# Nanobody mutations against a Moraxella winged helix-turn-helix protein

A tryptophan, with its broad aromatic ring, sits on one strand of the target, a winged helix-turn-helix domain-containing protein from Moraxella. Helices and loops complete the site, and the binder is a nanobody (VHH). Every structure and binding effect described here is computed rather than measured.

Target sequence: MNTLDSYKALILAYLKTGATLEPMTALNLWGCWSLSQRITELKQDGYPIQSRMTTAPSGKRHAIYWIEPSDITKLTGVMA

Starting nanobody: QVQLQESGGGLVQAGGSLRLSCAASGITLSDKSLAWYRQTPGKQRERIAIITLLGLTMYVDSVKGRFTISRDDAKNTMYLQMNSLIPEDTAVYYCNLRDVRNGEISDFWGRGTQVTVSS

Predicted complex (target, then binder):
């Protein structure tokens, strides 16, 4: 049982729904402290994950990740 | 001009229910992520429910099992069904629409509706 593979699967499934994902969200949802590393691995696997830097209410800067709606349609066959 | 308008708030006794609505104009909900936030004085807004582009719903633990987010794309409206209300649910509730396109994130917010739960 590989916990890192479980995080990758959860993250990908979440992103395929069209929501954006930030480190605190991944921690709260799944106990995942390693979102950026899992995202890097998913990008290496060929998934078209976008990223931007944003600022939390605390003032800390962090990445936010998503898959564009047009890419979700290609990946899932579900028209948005 | 994008407008989000919440309605359905008010005063309710503990144990009661309310249904909040958020009607959108100037923007289509069907290709966006939708969320409800709430805020009490002196605290930051917190996201309590989200429904994603493809229909995944997620809730914070404090409302899980009691609140249900939904949307009606034909009416361009989203909803929050709030059951088994407790005084701790007292807050201003905001609807949020998030659009992610062309490498950008755009947030749109309603003006809020007060929910007050009395014991």
């Amino acid at each position: 049982m590989n916990t890192l593979d479980s995080y990758k699967a959860l993250i990908l499934a979440y992103l395929k729904t069209g929501a954006t994902l930030e480190p605190m969200t991944a921690l709260n949802l799944w106990g995942c402290w390693s979102l950026s590393q899992r995202i890097t691995e998913l990008k290496q696997d060929g998934y078209p994950i976008q990223s931007r830097m944003t600022t939390a209410p605390s003032g800390k800067r962090h990445a936010i990740y998503w898959i564009e709606p047009s890419d979700i349609t290609k990946l899932t066959g579900v028209m948005a | 001009q994008v407008q989000l308008q919440e309605s359905g708030g008010g005063l309710v006794q503990a144990g009661g229910s309310l249904r909040l609505s958020c009607a959108a104009s100037g923007i289509t909900l069907s290709d966006k992520s939708l969320a409800w936030y709430r805020q009490t004085p002196g605290k930051q807004r917190e996201r309590i429910a989200i429904i994603t582009l493809l229909g995944l719903t997620m809730y914070v633990d404090s409302v899980k099992g009691r609140f249900t987010i939904s949307r009606d794309d034909a009416k361009n409206t989203m909803y929050l069904q709030m059951n088994s209300l407790i005084p701790e649910d007292t807050a201003v509730y905001y609807c949020n629409l998030r659009d992610v396109r062309n490498g950008e994130i755009s947030d749109f917010w309603g003006r809020g509706t007060q929910v007050t739960v009395s014991s």

Numbering runs sequentially along each chain, without an antibody scheme. At the start, the nanobody's CDR2 loop gathers around target Thr17, while its CDR3 loop lies across target Trp66. Each step mutates the incumbent, the best design so far.

## Step 1: T52W

Q: Is T52W likely to harm binding?

A: Yes, predicted binding is far worse. In CDR2, Thr52 hydrogen-bonds to the backbone of target Thr17 and rests against Thr17 and Ala19. With tryptophan, the nanobody cannot be placed reliably, probably because the ring is too large for this spot and the hydroxyl is gone. The starting design remains the incumbent.

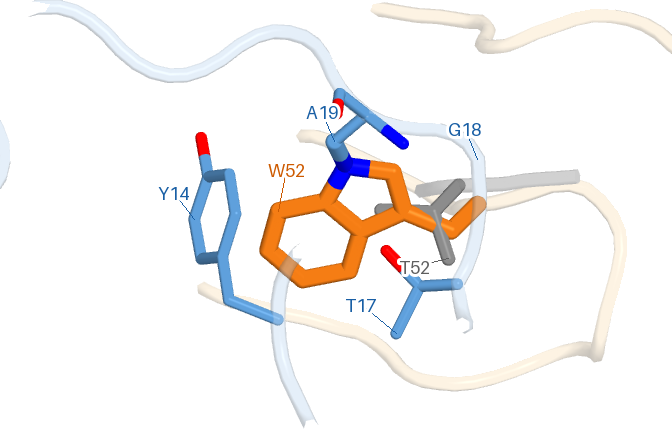
T52W is shown with the old side chain gray, the new one orange, and target Tyr14, Thr17, Gly18 and Ala19 blue. Dashes in these pictures mark polar contacts in a single prediction; the text follows the consensus of the predictions, so the two can differ.

## Step 2: D99E and E104N

Q: Would dropping D99E and E104N mean missing a better binder?

A: Yes, the pair is predicted to bind better. CDR3 position 99 has no lasting target contact before or after, and Asn104 loses Glu104's faint touch on target Arg52 and Trp66. Nearby, binder Ile105 gains contact with target Thr20. The mutated residues' own contacts do not explain the gain, and neither can be credited alone. Both carry forward.

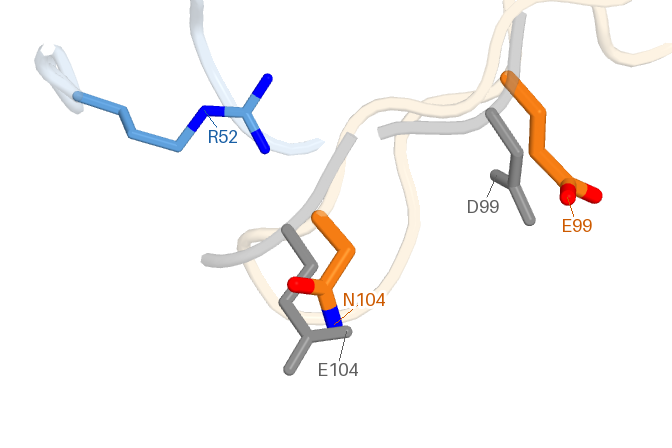
D99E and E104N are shown with target Arg52.

## Step 3: G103N

Q: What does G103N do to affinity for the target?

A: It lowers predicted affinity. CDR3 position 103 keeps its backbone hydrogen bond to target Glu68 and adds one to Arg52, but binder Ser33 loses its bond to the backbone of target Gly18. In this background, a local gain may come at the cost of fit elsewhere. The incumbent stays.

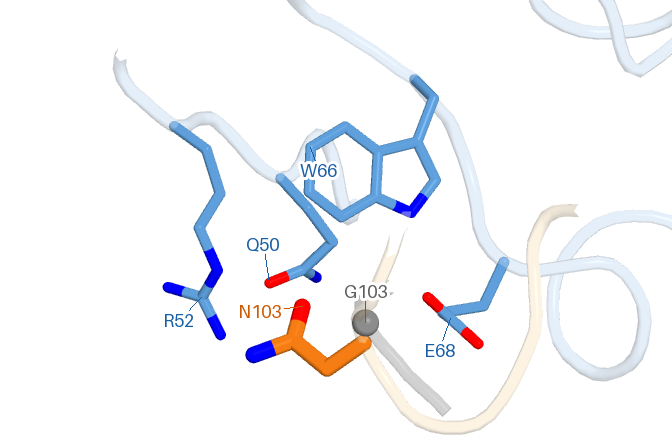
G103N is shown with target Gln50, Arg52, Trp66 and Glu68.

## Step 4: M58V and R98H

Q: How do M58V and R98H rate as changes to binding?

A: Very harmful, by prediction. In the incumbent, Met58 of CDR2 lies against target Tyr14, Leu29 and Trp30. Arg98 of CDR3 hydrogen-bonds to target Thr20 and forms a salt bridge with Glu22. The variant has no dependable binding mode and is set aside. Both replacements are shorter, and histidine is mostly uncharged, so lost reach or charge could be responsible.

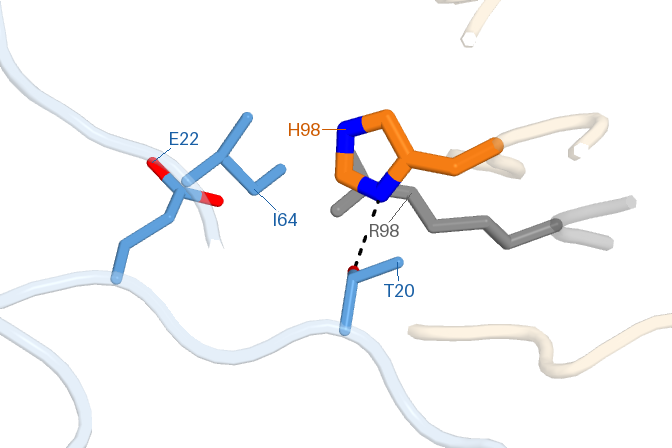
R98H is shown with target Thr20, Glu22 and Ile64.

## Step 5: R101N and G103L

Q: Is the binder improved by R101N and G103L?

A: It appears not; modelled binding worsens sharply. In CDR3, Arg101 only grazes target Glu68, while the Gly103 backbone hydrogen-bonds to it. The variant's placement is uncertain. Leucine may crowd the loop, or removing a positive charge near Glu68 may matter. Neither mutation is kept.

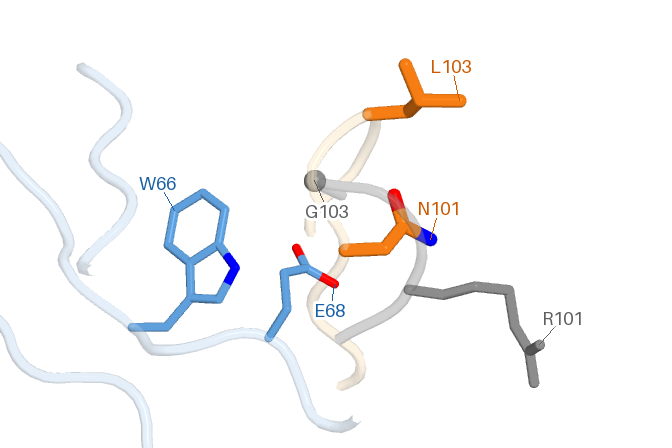
R101N and G103L are laid onto the incumbent's pose, with target Trp66 and Glu68.

## Step 6: S33M

Q: Is S33M likely to be harmful to binding?

A: Yes, it is predicted to bind worse. In CDR1, Ser33 hydrogen-bonds to the backbone of target Gly18. Methionine gives up that bond and leans on target Ala19. The contact made by this long, flexible chain apparently does not repay the loss, and the incumbent stands.

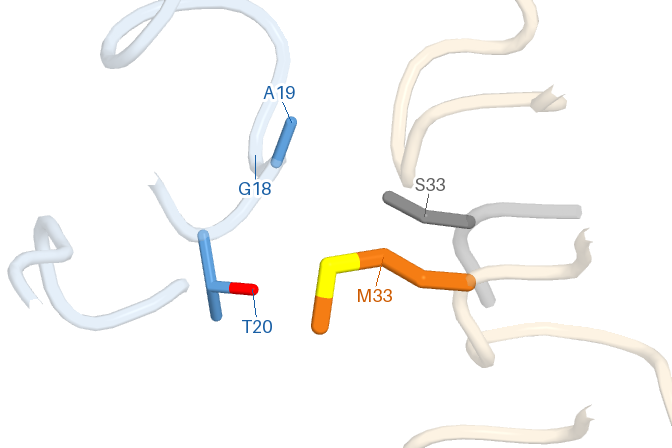
S33M is shown with target Gly18, Ala19 and Thr20.

## Step 7: T52S, L54R and I105L

Q: Would leaving out T52S, L54R and I105L mean overlooking a better binder?

A: No, predicted binding declines steeply, and they are left out. Binder Thr52 bonds to target Thr17, and binder Leu54 nestles among target Thr17, Ile72, Val78 and Ala80. In CDR3, Ile105 covers target Thr20, Ile64 and Trp66. No trustworthy complex emerges for the variant. Arginine's charge in a largely hydrophobic patch is a plausible cause, though it is not tested alone.

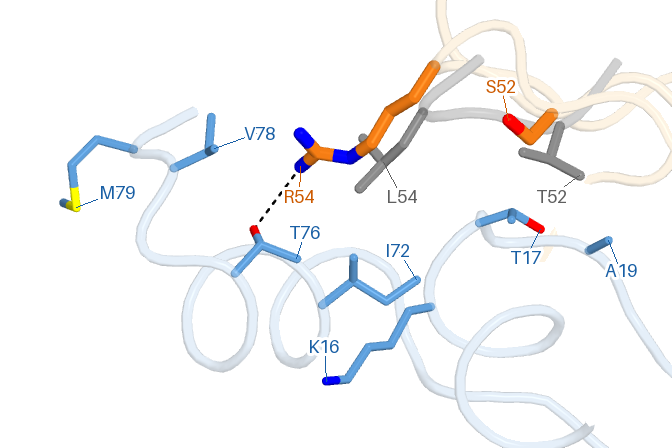
L54R and T52S are shown with target residues including Thr17, Ala19, Ile72 and Val78.

## Step 8: S33T, L53I and M58N

Q: What do S33T, L53I and M58N do to affinity?

A: They greatly lower computed affinity. Binder Leu53 pairs its backbone with that of target Thr17 and touches Gly18, Pro69 and Ala80. Binder Ser33 bonds to target Gly18, and binder Met58 meets the hydrophobic surface around target Tyr14. The new contacts cannot be read with confidence. Branching near the backbone at 53 may disturb the pairing, and polar asparagine may suit position 58 poorly. The incumbent holds.

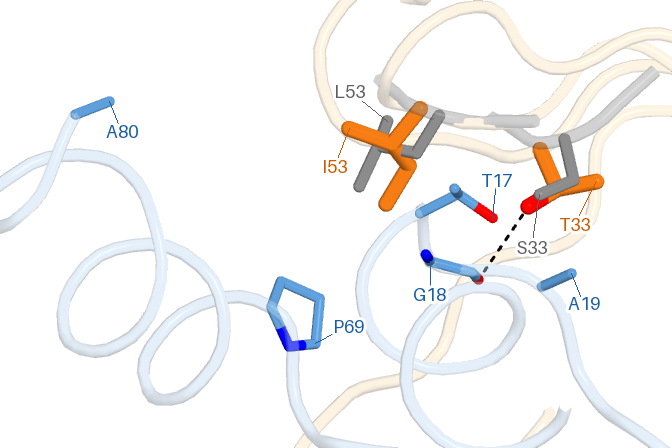
L53I and S33T are shown with target Thr17, Gly18, Ala19, Pro69 and Ala80.

## Step 9: S33I

Q: How does S33I rate as a change to binding?

A: Beneficial, by prediction. Binder Ile33 trades serine's hydrogen bond for packing against target Gly18 and Ala19, and binder Leu53 gains a backbone-to-backbone bond with Gly18. There are losses too: binder Thr52 keeps its bond to the backbone of target Thr17 but not to the side chain, binder Leu53 leaves target Ala80, and binder Met58 leaves target Leu29.

Since methionine fares worse here, hydrophobicity alone seems insufficient. Isoleucine's compact, branched shape probably fits better against these small target residues. S33I joins the incumbent.

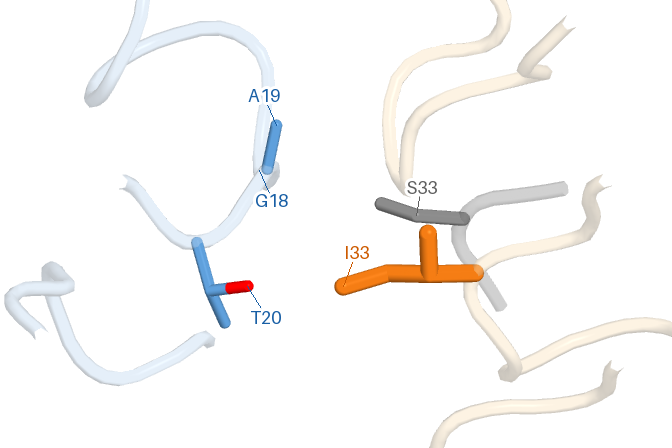
S33I is shown with target Gly18, Ala19 and Thr20.

## Step 10: I33L and R98K

Q: Do I33L and R98K improve the binder?

A: Apparently not; predicted binding is much poorer. Binder Ile33 sits on target Gly18 and Ala19, and binder Arg98 bonds to target Thr20. Both swaps look conservative, yet the variant finds no convincing position. Leucine moves the branch point, and lysine lacks arginine's flat array of hydrogen-bond donors, so either could be at fault. The incumbent stays.

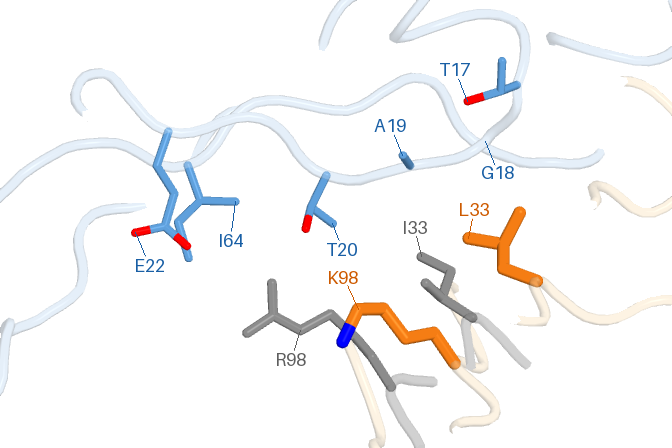
I33L and R98K are shown with target residues including Gly18, Ala19, Thr20 and Glu22.

## Step 11: M58V, R98H and N102G

Q: Are M58V, R98H and N102G likely to harm binding?

A: Yes, the expected harm is large. Binder Met58 contacts target Tyr14, binder Arg98 bonds to target Thr20, and binder Asn102 merely brushes target Glu68. As in step 4, the variant cannot be placed reliably, which suggests that the shared mutations account for the decline. None carries forward.

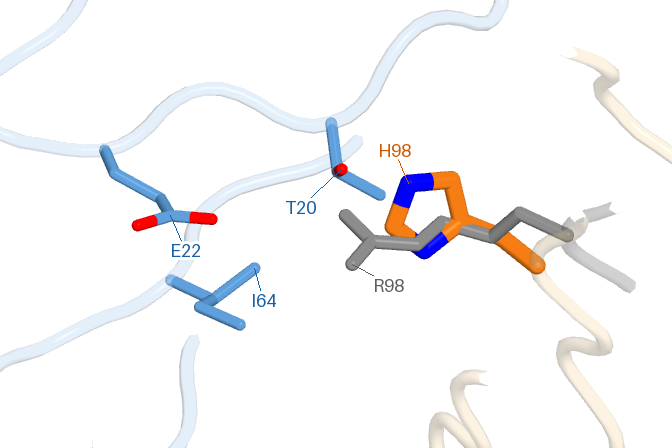
R98H is shown with target Thr20, Glu22 and Ile64.

## Step 12: I50M, L53D and L56I

Q: Would dropping I50M, L53D and L56I mean missing a better binder?

A: No, modelled binding falls a long way, and they are dropped. In CDR2, Ile50 skims target Ala19 and Leu56 rests on target Thr17. Binder Leu53 bonds to the target backbone at Thr17 and Gly18 and lies against Pro69. The variant's arrangement is unresolved, perhaps because aspartate's charge is costly to bury where leucine sits.

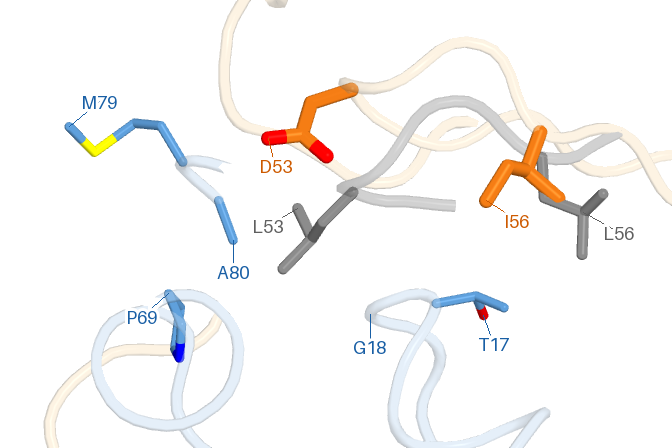
L53D and L56I are laid onto the incumbent's pose, with target Thr17, Gly18, Pro69, Met79 and Ala80.

## Step 13: T52S and L54T

Q: What happens to affinity with T52S and L54T?

A: It is predicted to drop sharply. Binder Thr52 fits against target Thr17 and Ala19, while binder Leu54 reaches target Ile72, Val78 and Ala80. The variant lacks a well-defined interface. Serine keeps a hydroxyl but loses a methyl group, and threonine is shorter and more polar than leucine, so reduced nonpolar packing is a likely reason. The incumbent is unchanged.

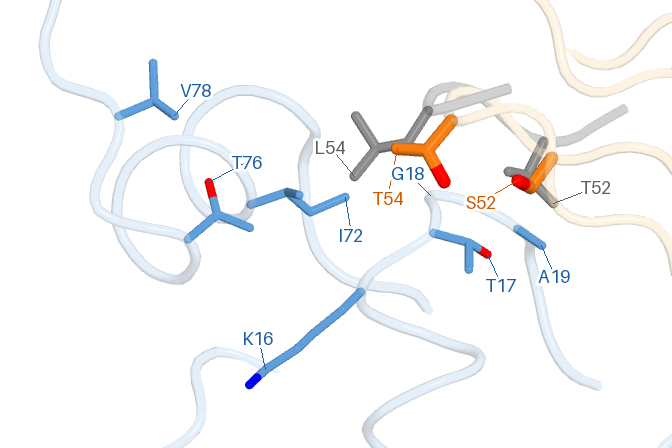
L54T and T52S are shown with target residues including Thr17, Ala19, Ile72 and Val78.

## Step 14: R98N and I105Y

Q: How do R98N and I105Y rate for binding?

A: Strongly harmful, as computed. In CDR3, Arg98 bonds to target Thr20, and Ile105 lies over target Thr20, Ile64 and Trp66. No credible placement is found after the mutations. Asparagine may be too short to reach Thr20, and tyrosine too bulky beside Trp66. Neither is kept.

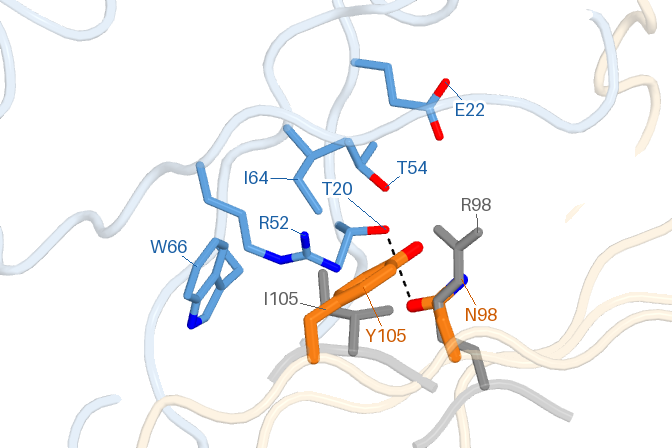
I105Y and R98N are shown with target residues including Thr20, Glu22, Ile64 and Trp66.

## Step 15: I33Y, L53S and L56N

Q: Is the binder improved by I33Y, L53S and L56N?

A: It appears not; predicted binding is far weaker. Binder Ile33, Leu53 and Leu56 together cover the target from Thr17 to Ala19, and where the variant sits is unclear. Tyrosine may overfill position 33, while the smaller polar residues probably give up packing. The incumbent remains.

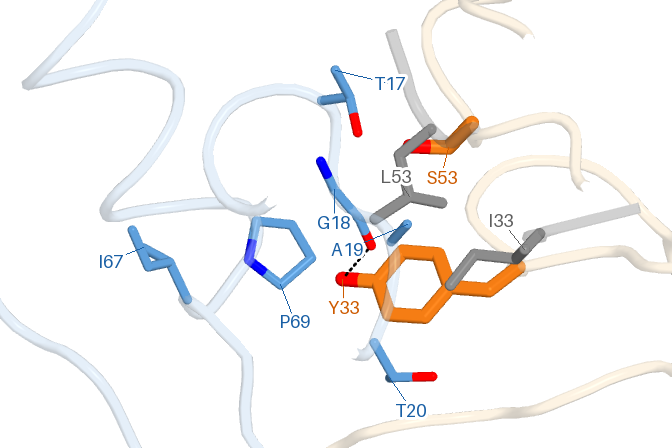
I33Y and L53S are shown with target residues including Thr17, Gly18, Ala19 and Pro69.

## Step 16: E99D, G103N and N104E

Q: Are E99D, G103N and N104E likely to harm binding?

A: No, they are predicted to improve it, and all enter the incumbent. Binder Asn103 keeps the backbone bond to target Glu68 and adds one to Arg52. Binder position 99 still makes no lasting contact, and 104 only skims the target. Binder Val100 gains a backbone hydrogen bond to target Trp66 and contact with Pro69, while binder Ile105 leaves target Thr20.

G103N alone is unfavorable in step 3, where binder Ser33 loses its bond. Here position 33 is isoleucine, and 99 and 104 return to their starting residues. The effect therefore seems to depend on context, and no single mutation earns the credit.

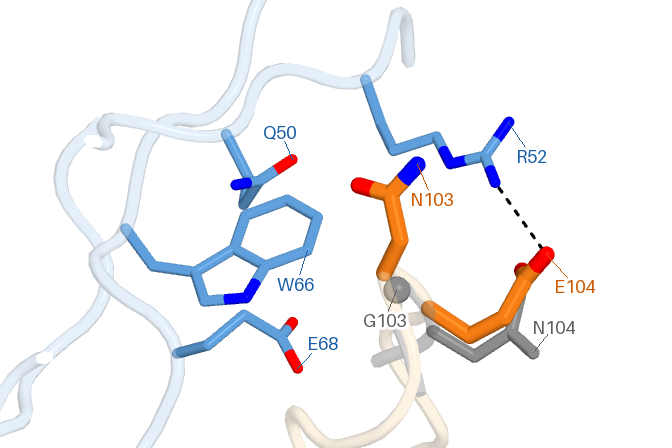
G103N and N104E are shown with target Gln50, Arg52, Trp66 and Glu68.

## The final design

The step 16 design is the best overall. It differs from the start only by S33I and G103N and is predicted to bind far better, with a confidently modelled interface.

Final nanobody: QVQLQESGGGLVQAGGSLRLSCAASGITLSDKILAWYRQTPGKQRERIAIITLLGLTMYVDSVKGRFTISRDDAKNTMYLQMNSLIPEDTAVYYCNLRDVRNNEISDFWGRGTQVTVSS

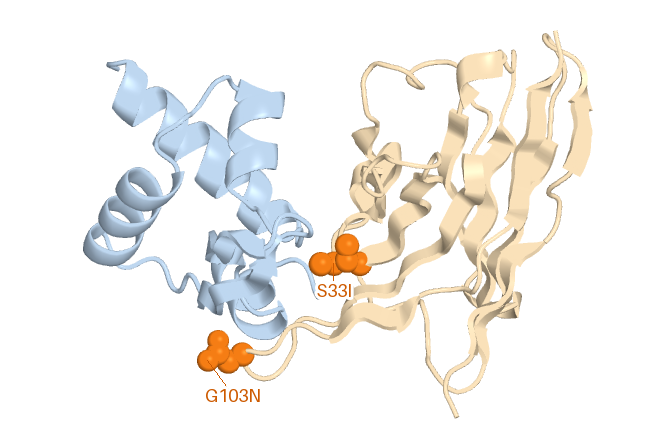
The whole final complex is shown with the target pale blue, the binder pale orange, and side chains that differ from the start as orange spheres.

## What this target wants from a binder

The predictions favor a close fit around target Thr17, Gly18 and Ala19. On the binder, that means compact, branched isoleucine at 33, small hydrogen-bonding threonine at 52, and leucines at 53, 54 and 56. Binder positions 53 and 54 pair with the target backbone, and 54 also fills the hydrophobic patch around target Ile72 and Val78. A long nonpolar methionine at binder 58 reaches target Tyr14.

In CDR3, they favor arginine at 98 to bond with target Thr20, and aliphatic Val100 and Ile105 against target Trp66. The backbone of binder Asn103 engages target Arg52 and Glu68, though this residue is favored only alongside binder Ile33, Asp99 and Glu104 among the variants tried.

The clearest things to avoid in the binder are tryptophan at 52 and methionine at 33, each tested alone. Combined mutations also argue, less directly, against charged or polar replacements for the CDR2 leucines and against shortening Met58 or Arg98.